The binder covers a surface of the ribonuclease P protein component from Acidimicrobiia where a helix lies beside several strands, presenting aromatic and aliphatic side chains within a rim of arginines. All structures here are models, and every effect on binding is predicted from them rather than measured.

Target sequence: MIWSIRERRAFEQLVRRGSRVRTTTLWCTYALDPAASPPRVAFSIGRAVGPAVVRNRVRRRLRAIVTQLELPPGWWLVGARPTVRKHTFDTLQGEVRSLMEQAR

Starting minibinder, 73 residues: DKEEKRLKKKAKKIAKKAKKEYKKLKKNGEVDDEPYKYDPGDASIEVEVYDMDDFIAVKVSIKGYNFVFSYDN

Predicted structure:
Amino acid sequence: MIWSIRERRAFEQLVRRGSRVRTTTLWCTYALDPAASPPRVAFSIGRAVGPAVVRNRVRRRLRAIVTQLELPPGWWLVGARPTVRKHTFDTLQGEVRSLMEQAR
Amino acid sequence: DKEEKRLKKKAKKIAKKAKKEYKKLKKNGEVDDEPYKYDPGDASIEVEVYDMDDFIAVKVSIKGYNFVFSYDN
């Protein structure tokens, strides 16, 4: 189970203070916080990735993956580089696992 | 402290310029990576633009300080 980051101020604090990890296609800014359970997640899938249909598909896939893998309690911003649209679901899952391993 | 306040004022000016440039590139379909790396003309300053659809957040890193400013889309 995950919650969305809803407040702009919370997003700003995460971007300002969070730790950064990355893979070839994904990047992540995060802050671990035992009080943030379920984990709070936002996605940054910009226009360079493609039209809205493509971006929504990537967002849905990443959301499903992070829900299934059960991120640690905390605040998580997960973003994607434009090449993400070329990846299969299984490849993206492997990249999210790599982000999680780097985060702890 | 006085140095942080001075740098925040500088960072805010840079962030406004970065936002303007990013919006221009986005309108023209010319954004080529995310987050967008804006060049402020000073290699010691890092500027990143995060597009969250409803708003844009600009992170400016100067001398170990990080400042974030957000703007409506």
């Amino acid at each position: 189970m995950i919650w969305s980051i809803r407040e702009r101020r919370a997003f700003e604090q995460l971007v300002r203070r969070g730790s950064r990890v990355r893979t070839t296609t994904l990047w992540c800014t995060y802050a671990l916080d035992p009080a943030a359970s379920p984990p709070r997640v936002a996605f940054s899938i910009g226009r360079a990735v493609g039209p809205a249909v493509v971006r929504n598909r990537v967002r849905r896939r990443l959301r499903a993956i992070v829900t299934q893998l059960e991120l640690p309690p905390g605040w998580w911003l997960v973003g994607a580089r434009p090449t993400v649209r070329k990846h299969t679901f299984d490849t993206l899952q492997g990249e999210v696992r790599s982000l999680m391993e780097q985060a702890r | 402290d006085k140095e942080e306040k001075r740098l925040k004022k500088k960072a805010k000016k840079i962030a406004k310029k970065a936002k303007k440039e990013y919006k221009k590139l986005k309108k023209n379909g010319e954004v080529d990576d995310e987050p967008y790396k804006y060049d402020p003309g000073d290699a010691s300053i890092e500027v990143e633009v995060y597009d969250m659809d409803d708003f844009i957040a600009v992170k400016v890193s100067i001398k170990g300080y990080n400042f974030v400013f957000s703007y409506d889309n």

The binder's strands face Arg8, Phe11, Glu12, Val15 and Arg16 on the target helix, while one of its loops reaches target Trp27. Mutations are always in the binder, and each variant is compared with its parent, the best design up to that point.

## Positions 50, 55 and 57

Incorporating tyrosine 50 to arginine, phenylalanine 55 to leucine and alanine 57 to arginine is predicted to reduce affinity sharply. In the parent, these strand residues together cover target Arg8, Phe11, Val15, Trp27 and Leu77. The variant has no reliable pose, perhaps because two new charges meet a largely nonpolar patch, although no mutation is isolated.

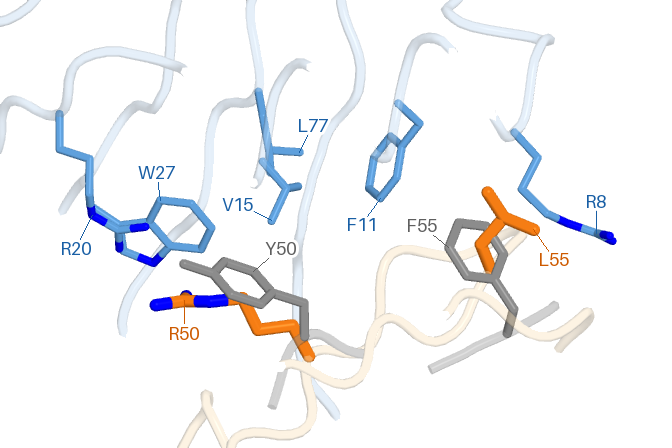
Tyrosine 50 to arginine and phenylalanine 55 to leucine, with old side chains gray, new ones orange and target residues, including Phe11 and Trp27, blue. Each close-up shows one of several predicted models, with close polar atoms joined by dashes; the text goes by what most predictions agree on, which may be fewer bonds.

## Positions 33 and 52

Once aspartate 33 is changed to glycine and methionine 52 to glutamine, the modelled interaction is greatly strengthened, and this variant becomes the parent. Both sit in loops. Gln52 keeps methionine's contact with target Phe11 and trades packing against Ser44 and Leu77 for a hydrogen bond to the Phe43 backbone. Gly33 gives up a salt bridge to target Arg81, while binder Glu34 gains a hydrogen bond to target Ser44 and binder Tyr50 reaches Phe11. Either the new amide or a more flexible loop could be responsible.

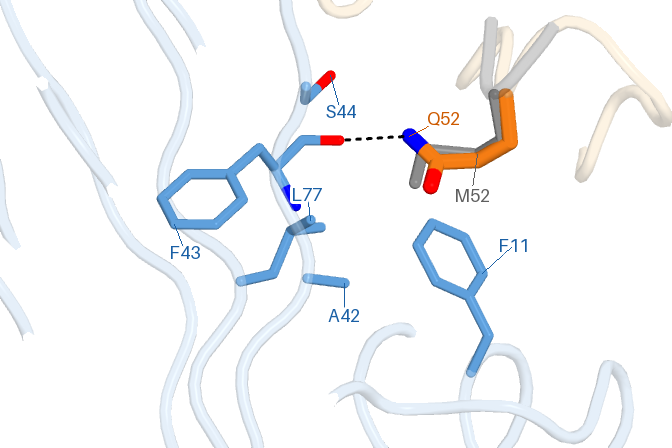
Methionine 52 to glutamine, with target Phe11, Phe43, Ser44 and Leu77.

## Position 55

Phenylalanine 55 to lysine is evaluated, and is expected to bind more weakly than the parent. Lysine still lies against target Arg8 and Phe11, but the binder shifts and its Lys26 leaves target Arg47. An aromatic ring probably suits these neighbours better than a flexible chain sharing the arginine's charge.

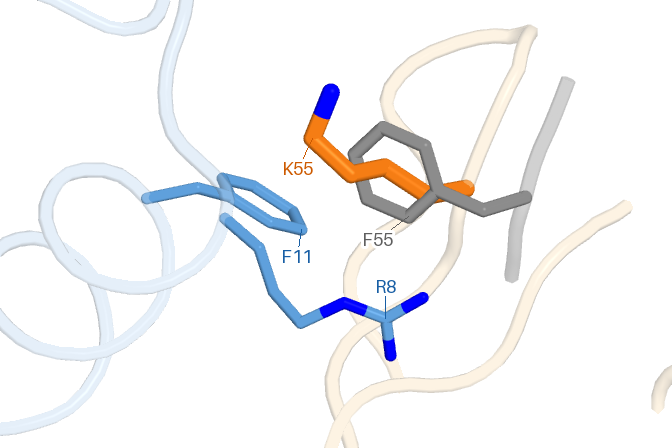
Phenylalanine 55 to lysine, with target Arg8 and Phe11.

## Positions 59 and 68

Carrying lysine 59 to isoleucine and valine 68 to isoleucine, the variant is predicted to be a much weaker binder. In the parent, both strand residues touch target Val15, and Lys59 donates a hydrogen bond to its backbone. Isoleucine's side chain cannot make that bond, and extra bulk at 68 may crowd the helix. The variant cannot be placed with confidence.

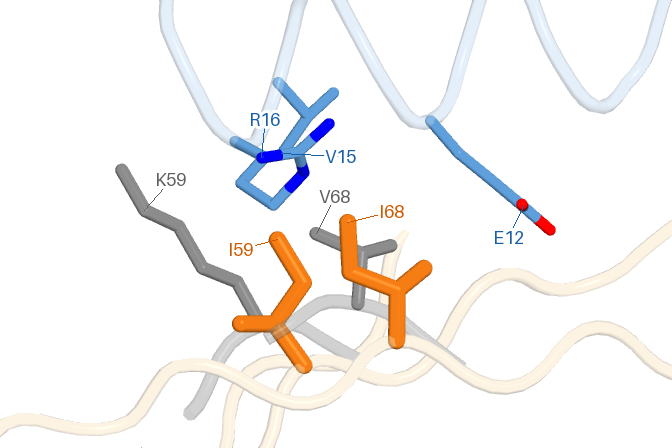
Lysine 59 to isoleucine and valine 68 to isoleucine, with target Glu12, Val15 and Arg16.

## Positions 26 and 52

Binding is assessed for lysine 26 to tryptophan with glutamine 52 to phenylalanine; it is computed to be far weaker. Trp26, in the binder's helix, still rests on target Arg47. Phe52 spreads over target Phe11, Val15, Ser44 and Leu77 but forfeits the bond to Phe43, and binder Glu34 loses its bonds to target Trp27 and Ser44. Broader packing apparently fails to repay the lost hydrogen bonds, though Trp26 may contribute.

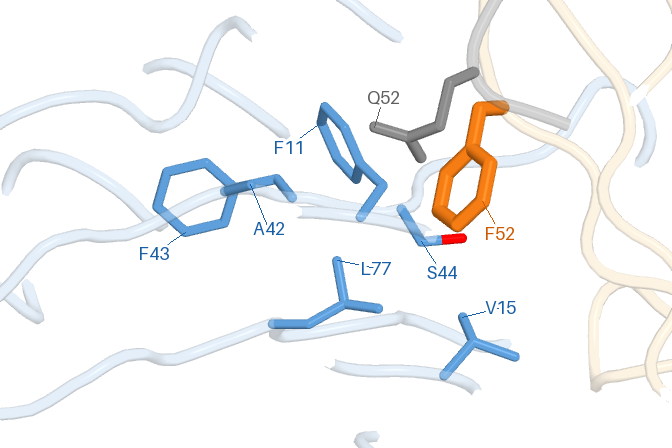
Glutamine 52 to phenylalanine, with target Phe11, Val15, Phe43, Ser44 and Leu77.

## Position 35

Incorporating proline 35 to valine is expected to reduce affinity greatly. Valine still touches target Trp27, but the binder moves, losing the backbone hydrogen bond between its Glu34 and Trp27, and the contact of its Lys26 with target Arg47. Proline's ring probably holds this loop in shape.

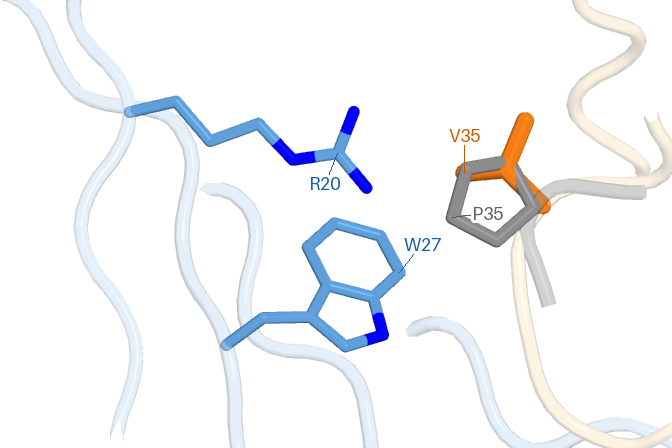
Proline 35 to valine, with target Arg20 and Trp27.

## Position 34

Once glutamate 34 is changed to arginine, predicted binding is roughly preserved, and the parent is kept. The loop residue leaves target Ser44 and Gly46 for Trp27 and Arg81, close to the like charges of Arg22 and Arg81. Binder Gly33 takes over the hydrogen bond to Trp27, and binder Gln52 the one to Ser44, which may offset the repulsion.

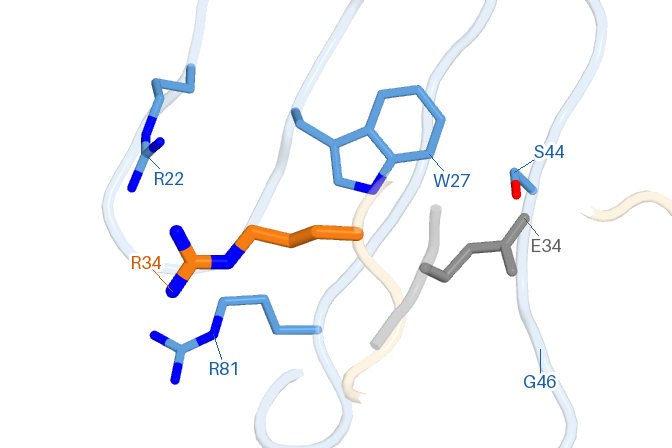
Glutamate 34 to arginine, with target Arg22, Trp27, Ser44 and Arg81.

## Positions 31 and 70

Valine 31 to alanine and serine 70 to valine are evaluated together, and modelled binding is much weaker. Loop position 31 only grazes target Ala48 in either form. On the third strand, Val70 still meets target Arg8 but lacks the hydroxyl that bonds to Glu12, the likelier cause, though not an isolated one.

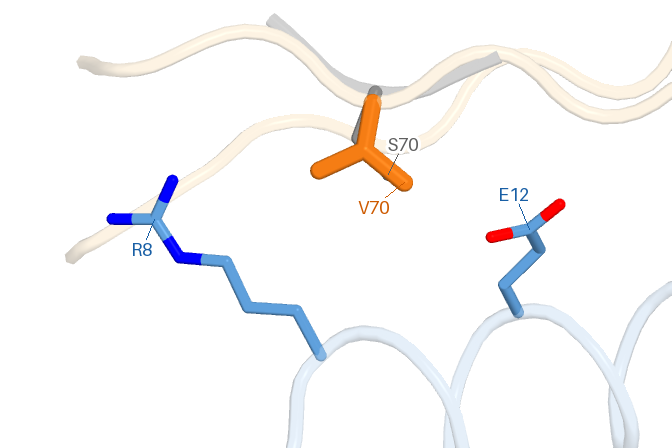
Serine 70 to valine, with target Arg8 and Glu12.

## Position 50

Carrying tyrosine 50 to histidine, the variant is expected to be a weaker binder. From the first strand, tyrosine spans target Phe11, Val15, Trp27 and Leu77 and hydrogen bonds to Arg20. Histidine retains only Phe11 and Val15, suggesting that its smaller ring cannot bridge the patch.

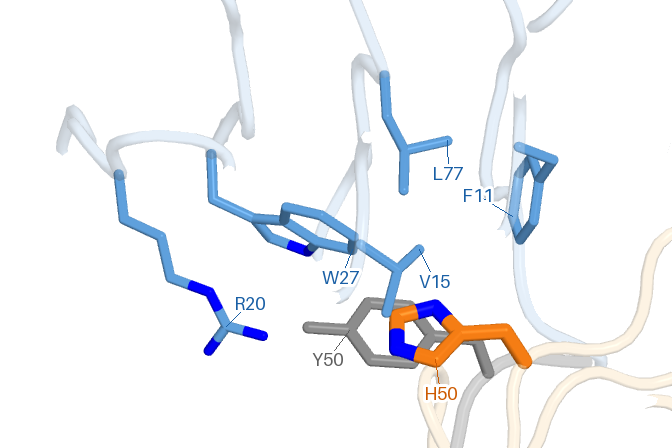
Tyrosine 50 to histidine, with target Phe11, Val15, Arg20, Trp27 and Leu77.

## Positions 34, 55 and 70

Binding is assessed for glutamate 34 to phenylalanine, phenylalanine 55 to histidine and serine 70 to asparagine; the prediction is a steep loss. No dependable pose emerges, so contacts cannot assign the cause. The parent's hydrogen bonds to target Ser44 and Glu12 and its packing against Phe11 are all at stake.

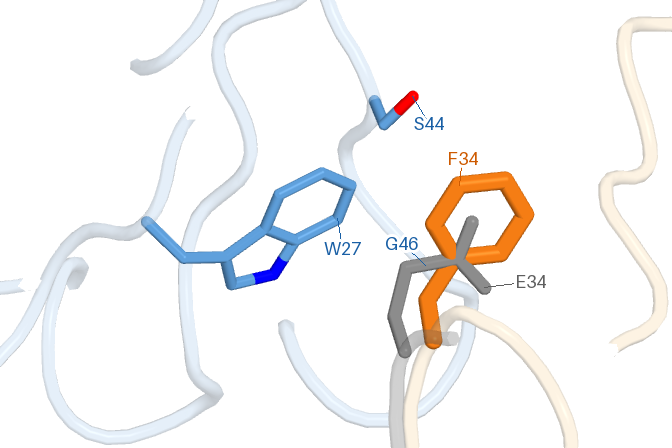
Glutamate 34 to phenylalanine, with target Trp27, Ser44 and Gly46.

## Position 32

Incorporating aspartate 32 to threonine is predicted to boost affinity, and the mutation is carried forward. Aspartate has no lasting contact, and threonine only brushes target Ala48 and Pro82, so the benefit is probably indirect. Along the loop, binder Gly33 takes over the backbone hydrogen bond to target Trp27, while binder Glu34 leaves target Ser44 to form a salt bridge with Arg81.

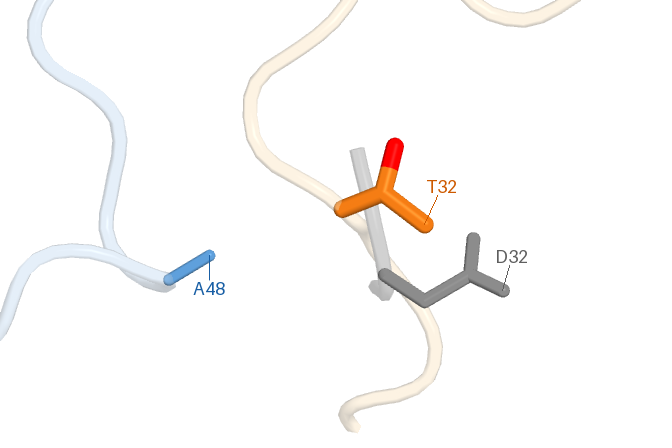
Aspartate 32 to threonine, with target Ala48.

## Positions 36, 43 and 73

Once tyrosine 36 is changed to glutamine, alanine 43 to glycine and asparagine 73 to glutamine, the computed interaction is strengthened, giving a new parent. None of these loop residues steadily touches the target before or after. Binder Glu34 gains packing against target Trp27, but the contacts otherwise leave the improvement unexplained.

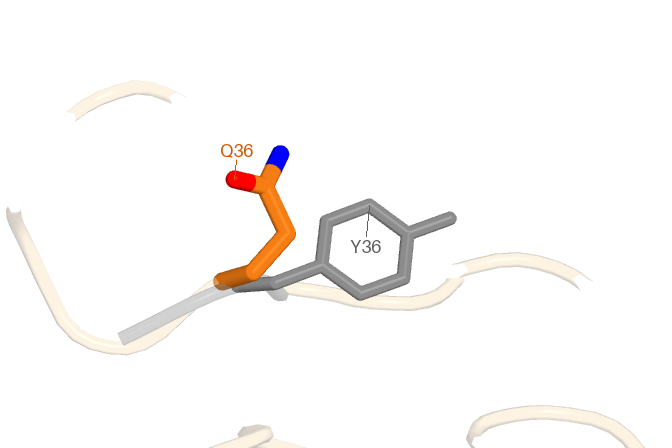
Tyrosine 36 to glutamine, with no target residue near enough to draw.

## Position 70

Serine 70 to lysine is evaluated, and is predicted to bind far more weakly. Lysine keeps contact with target Arg8 and replaces serine's hydrogen bond to Glu12 with a salt bridge, yet binder Val68 loses its packing against target Val15. The long side chain may prop the strand away from the helix despite the favourable charge pairing.

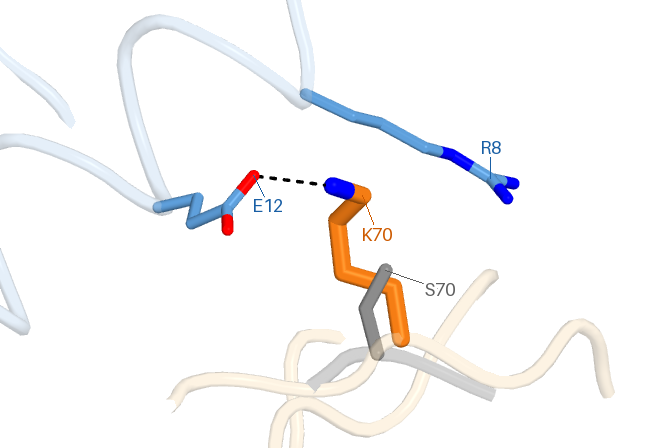
Serine 70 to lysine, with target Arg8 and Glu12.

## Positions 35, 55 and 57

Carrying proline 35 to methionine, phenylalanine 55 to aspartate and alanine 57 to tyrosine, the variant is expected to be a far weaker binder. Its placement is uncertain. Plausible causes include a looser loop at target Trp27, a carboxylate beside target Phe11, and a large ring where alanine fits against that same phenylalanine.

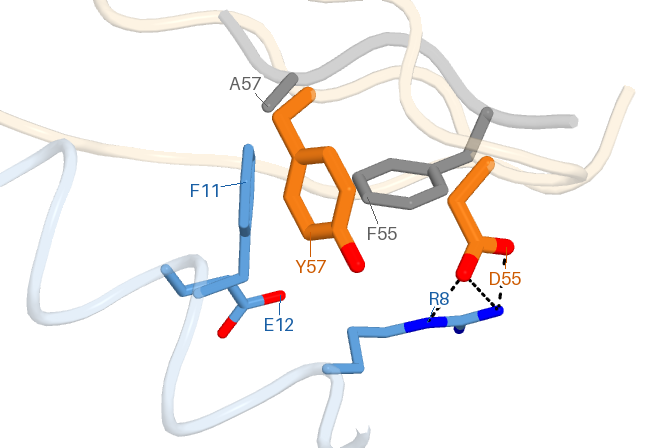
Alanine 57 to tyrosine and phenylalanine 55 to aspartate, with target Arg8, Phe11 and Glu12.

## Positions 35 and 52

Binding is assessed for proline 35 to methionine with glutamine 52 to phenylalanine; it is modelled as much weaker. Met35 leaves target Trp27 and merely skims Arg20. Phe52 adds packing against target Val15 and Leu77 but loses the hydrogen bonds to Phe43 and Ser44. Binder Tyr50 and Ala57 also lose contact with target Phe11, suggesting that the new ring displaces its neighbours, although the two mutations cannot be separated.

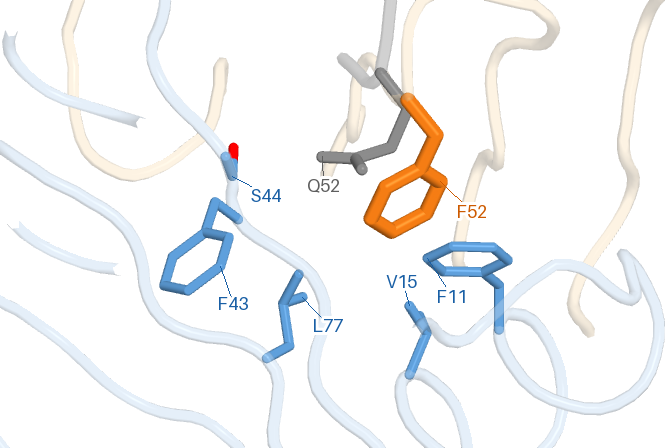
Glutamine 52 to phenylalanine, with target Phe11, Val15, Phe43, Ser44 and Leu77.

## Isoleucine at position 68

Incorporating valine 68 to isoleucine alone is predicted to reduce affinity. Contacts with target Glu12, Val15 and Arg16 persist, but binder Ala57 no longer rests on target Phe11, nor binder Ser70 on target Arg8. One extra carbon seems enough to disturb the fit of sheet against helix.

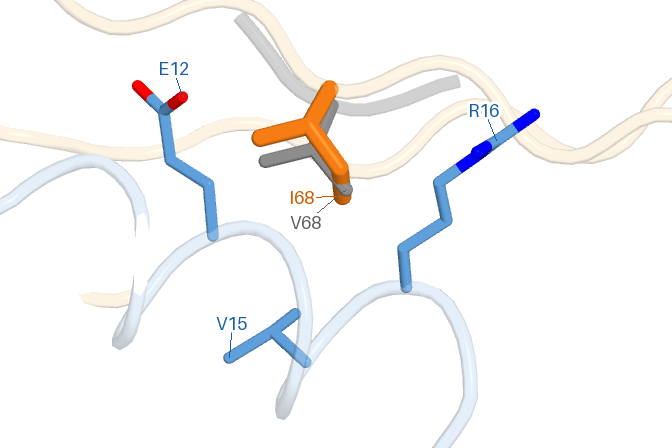
Valine 68 to isoleucine, with target Glu12, Val15 and Arg16.

## Tyrosine at position 68

Once valine 68 is changed to tyrosine, the predicted interaction is severely undermined, and no convincing arrangement is found. The space that valine occupies among target Glu12, Val15 and Arg16 is probably too shallow for an aromatic ring.

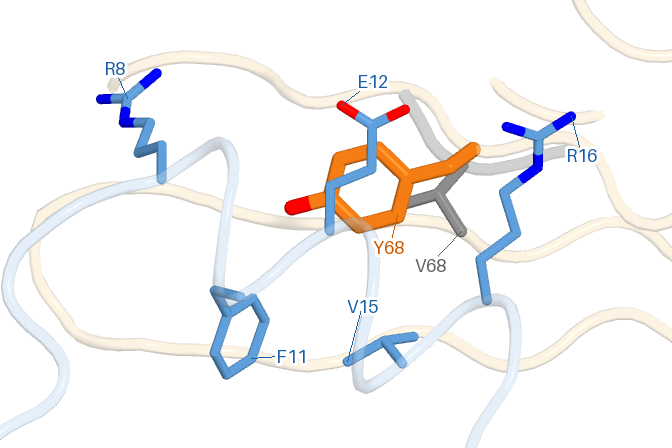
Valine 68 to tyrosine, with target Arg8, Phe11, Glu12, Val15 and Arg16.

## What the target favours

The best design is predicted to bind far more strongly than the start, with a confidently modelled interface. It combines aspartate 32 to threonine, aspartate 33 to glycine, tyrosine 36 to glutamine, alanine 43 to glycine, methionine 52 to glutamine and asparagine 73 to glutamine, all in loops.

Final sequence: DKEEKRLKKKAKKIAKKAKKEYKKLKKNGEVTGEPQKYDPGDGSIEVEVYDQDDFIAVKVSIKGYNFVFSYDQ

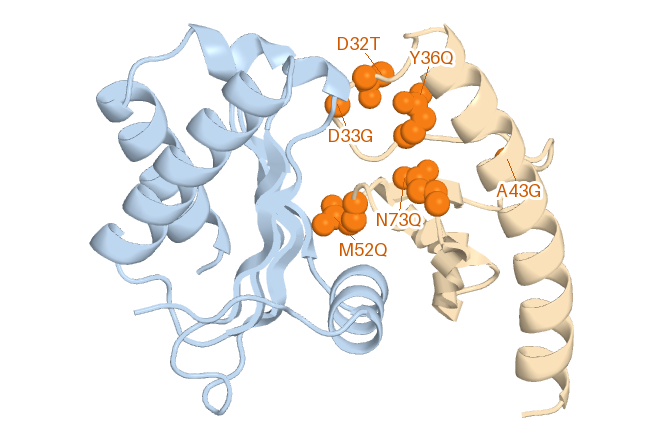
The final complex, with the target pale blue, the binder pale orange and side chains that differ from the start as orange spheres.

The predictions favour aromatic residues at binder positions 50 and 55 over the patch around target Phe11, and compact ones where the sheet meets the helix: valine at 68, serine at 70 and probably alanine at 57. Combined mutations suggest keeping side chains that hydrogen bond to the target backbone, namely binder Gln52 and Lys59. In the loop at target Trp27, the models prefer Pro35, Thr32 and, less certainly, Gly33.

Binder Glu34, Glu48 and Asp72 pair with the target's arginines, although position 34 tolerates a charge reversal and the other two are untested. The changes to avoid are added bulk at 68 or 70, loss of the proline at 35, and charged or smaller replacements for the central aromatic rings.